The site considered here lies on an Xre/MbcA/ParS-like antitoxin toxin-binding domain from Burkholderiaceae. Its helices and loops mix acidic, basic and aromatic side chains, so a binder must cover nonpolar surface while compensating any charges it shields from water.

Target: MTSSDVNPLDTLASDACDLYTALQDTGHRAMDALRAMDPEVVEELLATFESEDRAAGWLISRTIGFGGHSALDLLAQRKREQVMDVIHHLRYGFCA

Starting antibody Fv: VH: EVQLQQSGAELVKPGASVKLSCTASGFTITDDFMHWVKQRPEQGLEWIGRIDAEDGDTKYDPKFQGKATITADTSSNTAYLQLSSLTSEDTAVYYCARLRGMLYWGQGTTLTVSS VL: DIVLTQSQKFMSTSVGDRVSVTCKASQNIRKFLAWYQQKPGQSPKALIYSATSRYSGVPDRFTGSGSGTDFTLTISNVQSEDLAEYFCQQDKNAIKTFGGGTKLEIK

The two are predicted to dock like this:
Amino acid sequence: MTSSDVNPLDTLASDACDLYTALQDTGHRAMDALRAMDPEVVEELLATFESEDRAAGWLISRTIGFGGHSALDLLAQRKREQVMDVIHHLRYGFCA
Amino acid sequence: EVQLQQSGAELVKPGASVKLSCTASGFTITDDFMHWVKQRPEQGLEWIGRIDAEDGDTKYDPKFQGKATITADTSSNTAYLQLSSLTSEDTAVYYCARLRGMLYWGQGTTLTVSS
Amino acid sequence: DIVLTQSQKFMSTSVGDRVSVTCKASQNIRKFLAWYQQKPGQSPKALIYSATSRYSGVPDRFTGSGSGTDFTLTISNVQSEDLAEYFCQQDKNAIKTFGGGTKLEIK
């Protein structure tokens, strides 16, 4: 209510929310960059997640299958095929 | 074993509603999308829609928007298809399915809409 | 809205023959196409994913080919148990569509 009742947890929660938003925005910027650099990856992501927002979020999420790294980290390291293998596993399972 | 077990045949009157069920065993319905497909006699397959049971997100073919409502109950591992304002055009076999990964189709539920 | 057209509704062949079922997409769907088999009185069964890849347990005589807009399912050395209806399905976007089906009869 009043600005004189600043709770340090309120400020930290607001900071965390801003960081989550910035991370999601980074995911969307990564999607835009991939659309220019490697449109096949974007097509695979959108076919799998059926949402720009979900694909963007997946790119920046830490994934156990990537040793706790994100797909974006692996793409930046030029490990495209590792990322594509996981995308195909999510979509086709063990039949591929 | 992995199975999709669908509810039994339905005979209903025009104007009514019906709710068909599809219970999964051997996997969890939140593992991937659950789809519903309509097949009329001597006709092909028509995709109705799908649900992501994890967050309840749905997508429908526009021709089924307002006709079909797909829901899921994760505690019973069951997906549902509700069809409203039934007409003779809704007489069909309805399948639930996974259309990706380890592919599974239910056995189908025959719905007959007749006066 | 992606329309899939299977121009042949019925085809007739003999055991040992080679037959091809075609599917044309209304727009470029790259490799996002699947093929299904539905035998009389049964639910559909997947044969091919990603235009060319066979599901586990599908015999080698079933071959998917094509990309973009023109796709083909080829059955070589046709067997009597291949009596079925065959459907293509696009997997490019959230709204899925099926082809109208091709019924294969074995003489």

Numbering is sequential along each chain. Binder residues are marked heavy or light; all others are the target's. Every structure and outcome here is computed, not measured. Each variant is compared with the parent sequence, the best design so far.

## Variant 1

Q: The starting antibody has no reliable pose, so its contacts are unknown. Should I expect heavy R100K (CDR-H3) with light Y55F (CDR-L2) to boost binding?

A: No, expect a decline. The pose remains uncertain, so contacts cannot explain the result. The parent sequence stays.

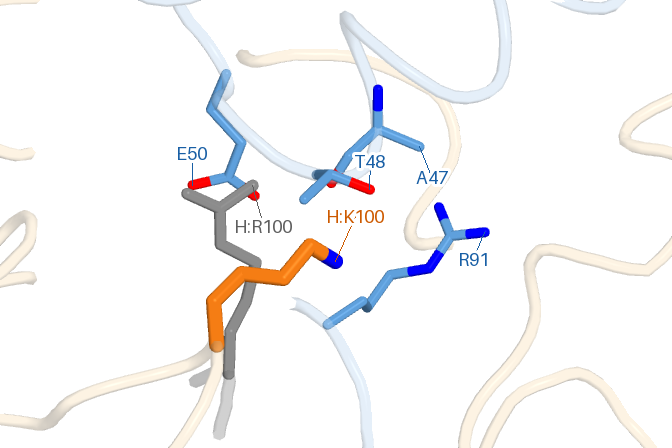
Heavy R100K beside target Thr48 and Arg91, with the old side chain gray, the new one orange and target residues blue. Each close-up shows one of several predicted models, with close polar atoms joined by dashes; the text goes by what most predictions agree on, which may be fewer bonds.

## Variant 2

Q: Would heavy R100K with light S50V (CDR-L2), both at positions without established contacts, strengthen the grip?

A: No, the predicted grip weakens. Again there is no dependable structure to interpret, and the pair is dropped.

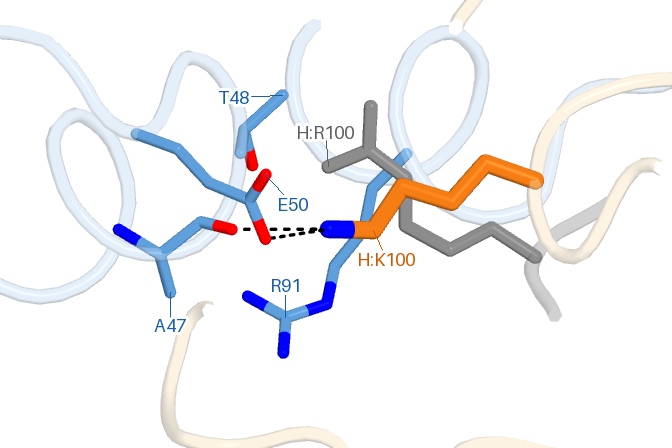
Heavy R100K with target Ala47, Thr48, Glu50 and Arg91.

## Variant 3

Q: Neither heavy Asp52 (CDR-H2) nor light Lys96 (CDR-L3) has a known partner. Gain, loss or no change from heavy D52Y with light K96R?

A: A predicted gain, and both are kept. A credible pose emerges, with heavy Tyr52 against Arg54 and light Arg96 salt-bridged to Glu50. Aromatic rings suit arginine's flat cationic group, and arginine suits a carboxylate, so either mutation could help anchor the antibody.

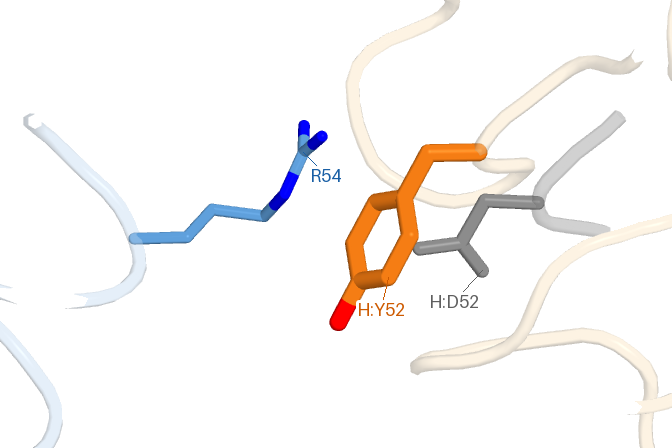
Heavy D52Y with target Arg54.

## Variant 4

Q: Heavy Asp57 (CDR-H2) forms a salt bridge with Arg54. Heavy Arg100 lies against Thr48 and Arg91 and hydrogen-bonds to the backbone of Thr48 and Leu90. Suppose heavy D57W/R100K were introduced. What would happen to binding?

A: It would likely improve, and both carry forward. Heavy Trp57 spreads across Glu50, Ser51 and Arg54, while heavy Lys100 keeps the packing without the hydrogen bonds. Heavy Tyr52 loses its packing on Arg54, and heavy Arg50 no longer crowds that like charge. Broader coverage and less repulsion may outweigh the lost bonds, though the mutations are not separated.

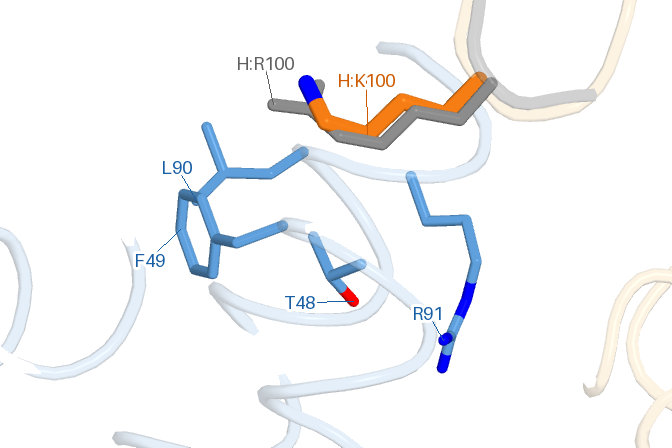
Heavy R100K with target Thr48, Phe49, Leu90 and Arg91.

## Variant 5

Q: Light Lys31 (CDR-L1) pairs with Glu44. Should I expect light K31R to boost binding?

A: No, expect essentially no change. The arginine pairs with Glu40 instead, apparently trading one salt bridge for an equivalent one. Lysine stays.

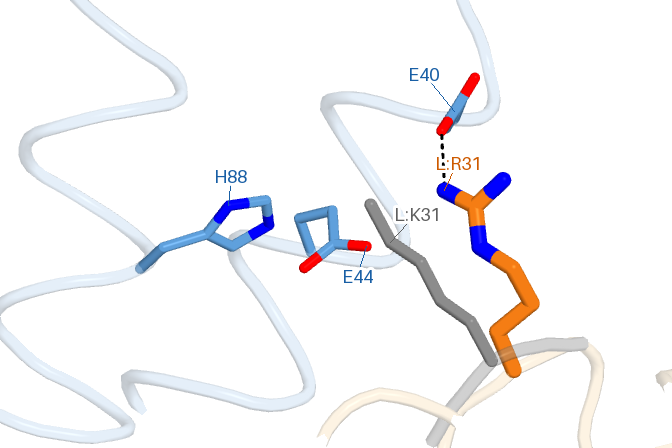
Light K31R with target Glu40, Glu44 and His88.

## Variant 6

Q: Heavy Trp57 covers Glu50, Ser51 and Arg54. Would heavy W57V strengthen the grip?

A: No, it weakens in the model, so tryptophan stays. Valine makes no lasting contact, light Ala94 leaves Glu50, and heavy Arg50 again approaches Arg54. Heavy Tyr52 regains Arg54 and heavy Lys100 gains a backbone hydrogen bond to Arg91, evidently without compensating. Valine is probably too short to span this patch.

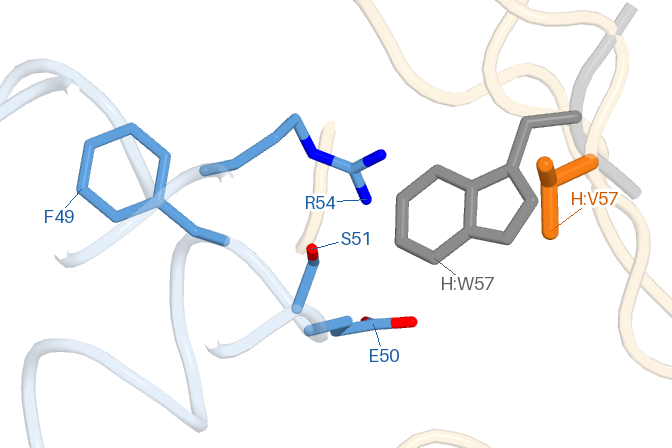
Heavy W57V with target Glu50, Ser51 and Arg54.

## Variant 7

Q: Heavy Thr28 (CDR-H1) has no steady partner, light Lys31 pairs with Glu44, and light Tyr55 rests on Tyr92 and Ala96. Gain, loss or no change from heavy T28S with light K31N/Y55F?

A: A computed gain, and all three join the parent sequence. Heavy Ser28 still lacks a partner, light Asn31 only grazes Glu44, and light Phe55 keeps Tyr92 but not Ala96. Light Arg30 also stops packing against Glu43. These thinner contacts do not explain the gain, but the salt bridge from light position 31 appears dispensable.

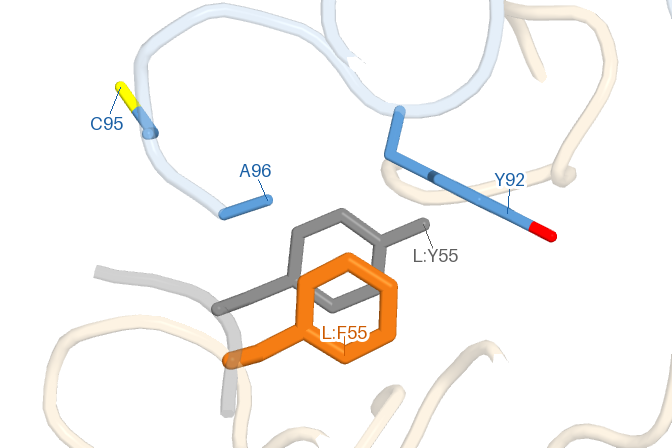
Light Y55F with target Tyr92, Cys95 and Ala96.

## Variant 8

Q: Heavy Leu103 (CDR-H3) just brushes Tyr92, and light Ala94 (CDR-L3) sits against Glu50. Suppose heavy L103T and light A94P were introduced. What would happen to binding?

A: Probably little change at all, and neither is kept. Heavy Thr103 hydrogen-bonds to the Tyr92 backbone, light Pro94 retains Glu50, and heavy Lys100 gains a backbone bond to Arg91. The new bonds may be worth little, or proline may offset them.

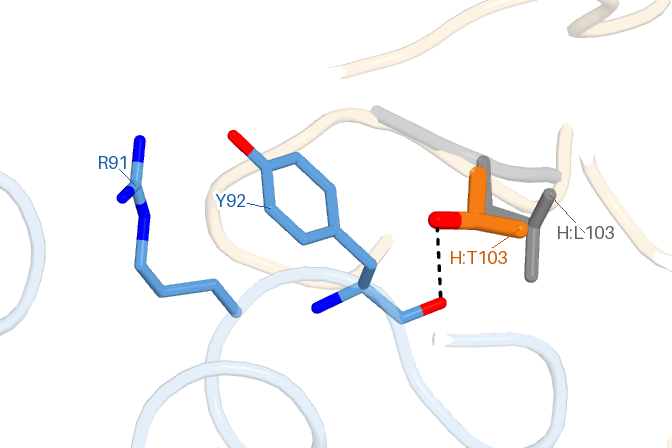
Heavy L103T with target Arg91 and Tyr92.

## Variant 9

Q: Heavy Asp55 (CDR-H2) forms a salt bridge with Arg54, and light Arg96 forms one with Glu50. Should I expect heavy D55Y with light R96F to boost binding?

A: No, expect a steep decline, with no trustworthy pose left. Neutral rings cannot replace these charge pairs, which probably help orient the antibody, though either loss could dominate. Both mutations are discarded.

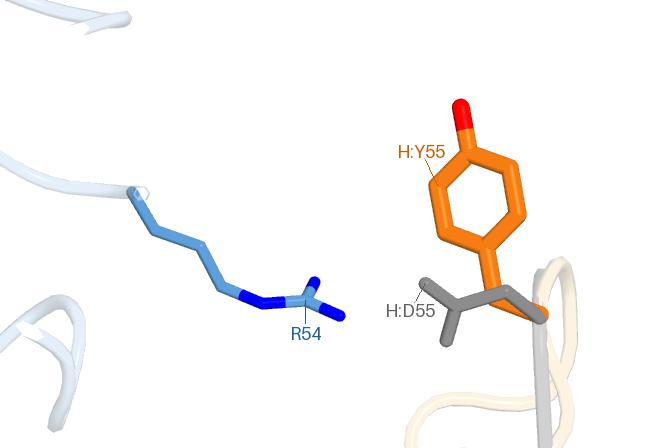
Heavy D55Y with target Arg54.

## Variant 10

Q: Heavy Gly56 (CDR-H2) makes no regular contact, and heavy Leu103 skims Tyr92. Would heavy G56D/L103T strengthen the grip?

A: Yes, predicted binding strengthens, and both are adopted. Heavy Thr103 again bonds to the Tyr92 backbone, while heavy Asp56 finds no steady partner. Aspartate might shape the loop or attract Arg54 from a distance. Since threonine also appears in the neutral variant 8, it cannot take sole credit.

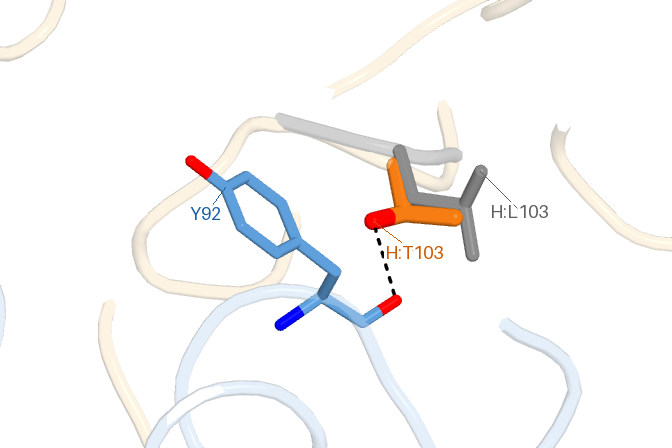
Heavy L103T with target Tyr92.

## Variant 11

Q: Light Ser56 (CDR-L2) shares a backbone hydrogen bond with Cys95, and light Lys92 (CDR-L3) pairs with Glu43. Gain, loss or no change from light S56T/K92P?

A: A large predicted loss, so the parent sequence stands. The pose becomes unreliable. Proline removes a charge and restricts the backbone, making it the likelier cause, but threonine is not tested alone.

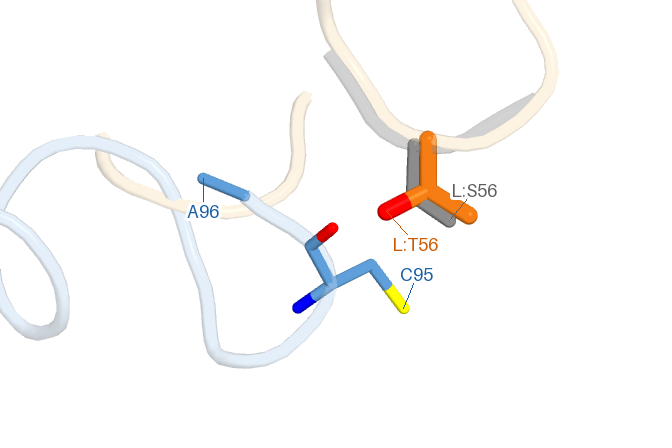
Light S56T with target Cys95 and Ala96.

## Variant 12

Q: Light Ser50 makes only glancing contact with His88 and Tyr92. Suppose light S50V were introduced alone. What would happen to binding?

A: It would likely improve, and valine is kept. It nestles against both rings, plausibly supplying nonpolar surface that serine lacks. The same mutation fares worse in variant 2, but there it accompanies heavy R100K in an antibody without a settled pose.

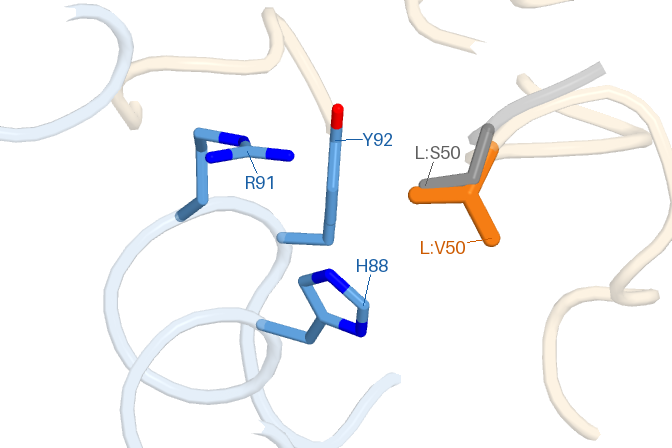
Light S50V with target His88, Arg91 and Tyr92.

## Variant 13

Q: Light Phe32 (CDR-L1) lies across Glu43, Glu44, Ala47 and Arg91. Should I expect light F32V to boost binding?

A: No, expect a sharp decline, and the model no longer places the antibody reliably. Valine is also hydrophobic, so the ring's size and flatness probably matter for bridging the two helical segments. Phenylalanine stays.

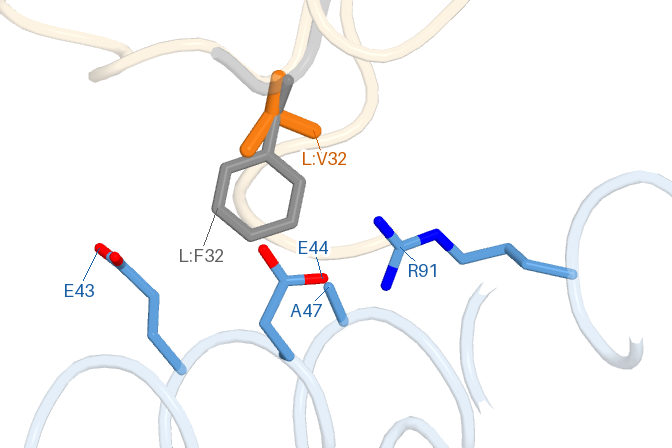
Light F32V with target Glu43, Glu44, Ala47 and Arg91.

## Variant 14

Q: Light Arg30 (CDR-L1) rests on Glu40 and forms salt bridges with Glu40, Glu43 and Glu44. Light Tyr49, in the framework, lies against Tyr92. Would light R30Q/Y49K strengthen the grip?

A: No, the predicted grip weakens greatly and the pose becomes uncertain. Glutamine cannot balance the acidic cluster, and lysine replaces a ring with a charge beside Tyr92. Either could be responsible, and neither is kept.

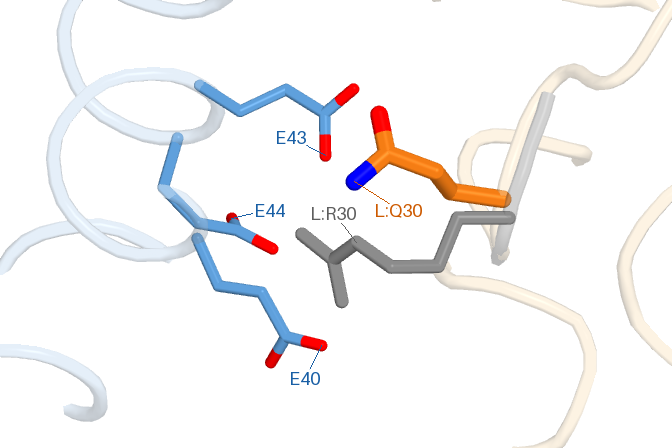
Light R30Q with target Glu40, Glu43 and Glu44.

## Variant 15

Q: Heavy Tyr52 now only grazes Arg54, and heavy Thr103 bonds to the Tyr92 backbone. Gain, loss or no change from heavy Y52D/T103G?

A: A predicted loss, so both are dropped. Heavy Asp52 gains a salt bridge with Arg54 and heavy Leu99 meets Gly93, but heavy Gly103 loses steady contact. The missing hydrogen bond or a looser loop may outweigh another charge pair to an arginine that already has a partner.

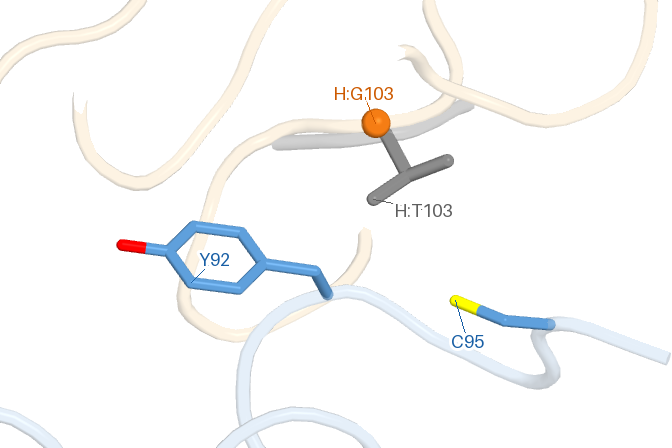
Heavy T103G with target Tyr92 and Cys95.

## What this target wants

The best design is variant 12, carrying heavy T28S/D52Y/G56D/D57W/R100K/L103T and light K31N/S50V/Y55F/K96R. It has a confident modelled interface and far better predicted binding than the start.

Final sequence: VH: EVQLQQSGAELVKPGASVKLSCTASGFSITDDFMHWVKQRPEQGLEWIGRIYAEDDWTKYDPKFQGKATITADTSSNTAYLQLSSLTSEDTAVYYCARLKGMTYWGQGTTLTVSS VL: DIVLTQSQKFMSTSVGDRVSVTCKASQNIRNFLAWYQQKPGQSPKALIYVATSRFSGVPDRFTGSGSGTDFTLTISNVQSEDLAEYFCQQDKNAIRTFGGGTKLEIK

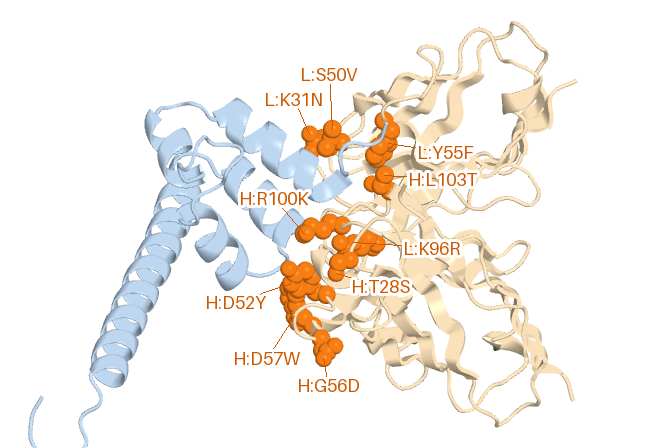
The whole final complex, with the target pale blue, the binder pale orange and side chains that differ from the start as orange spheres.

The predictions favor matched charges: light Arg30 and Lys92 at the Glu40, Glu43 and Glu44 cluster, light Arg96 and heavy Arg50 at Glu50, and heavy Asp55 at Arg54. Support for these comes from modelled contacts and paired mutations.

Single mutations give clearer evidence for shape. They favor broad aromatics at light 32 and heavy 57, and a compact hydrophobe at light 50 against His88 and Tyr92. Light Tyr49, light Phe55 and heavy Leu99 also surround Tyr92, while light Asp91 hydrogen-bonds to it. Heavy Gly101 and Thr103 bond to the backbone of Arg91 and Tyr92, respectively.

The predictions argue against shrinking light Phe32 or heavy Trp57, and suggest caution about neutralizing the matched charges or putting proline at light 92. They also warn against valuing every salt bridge equally: improved variants give up those at heavy 57 and light 31.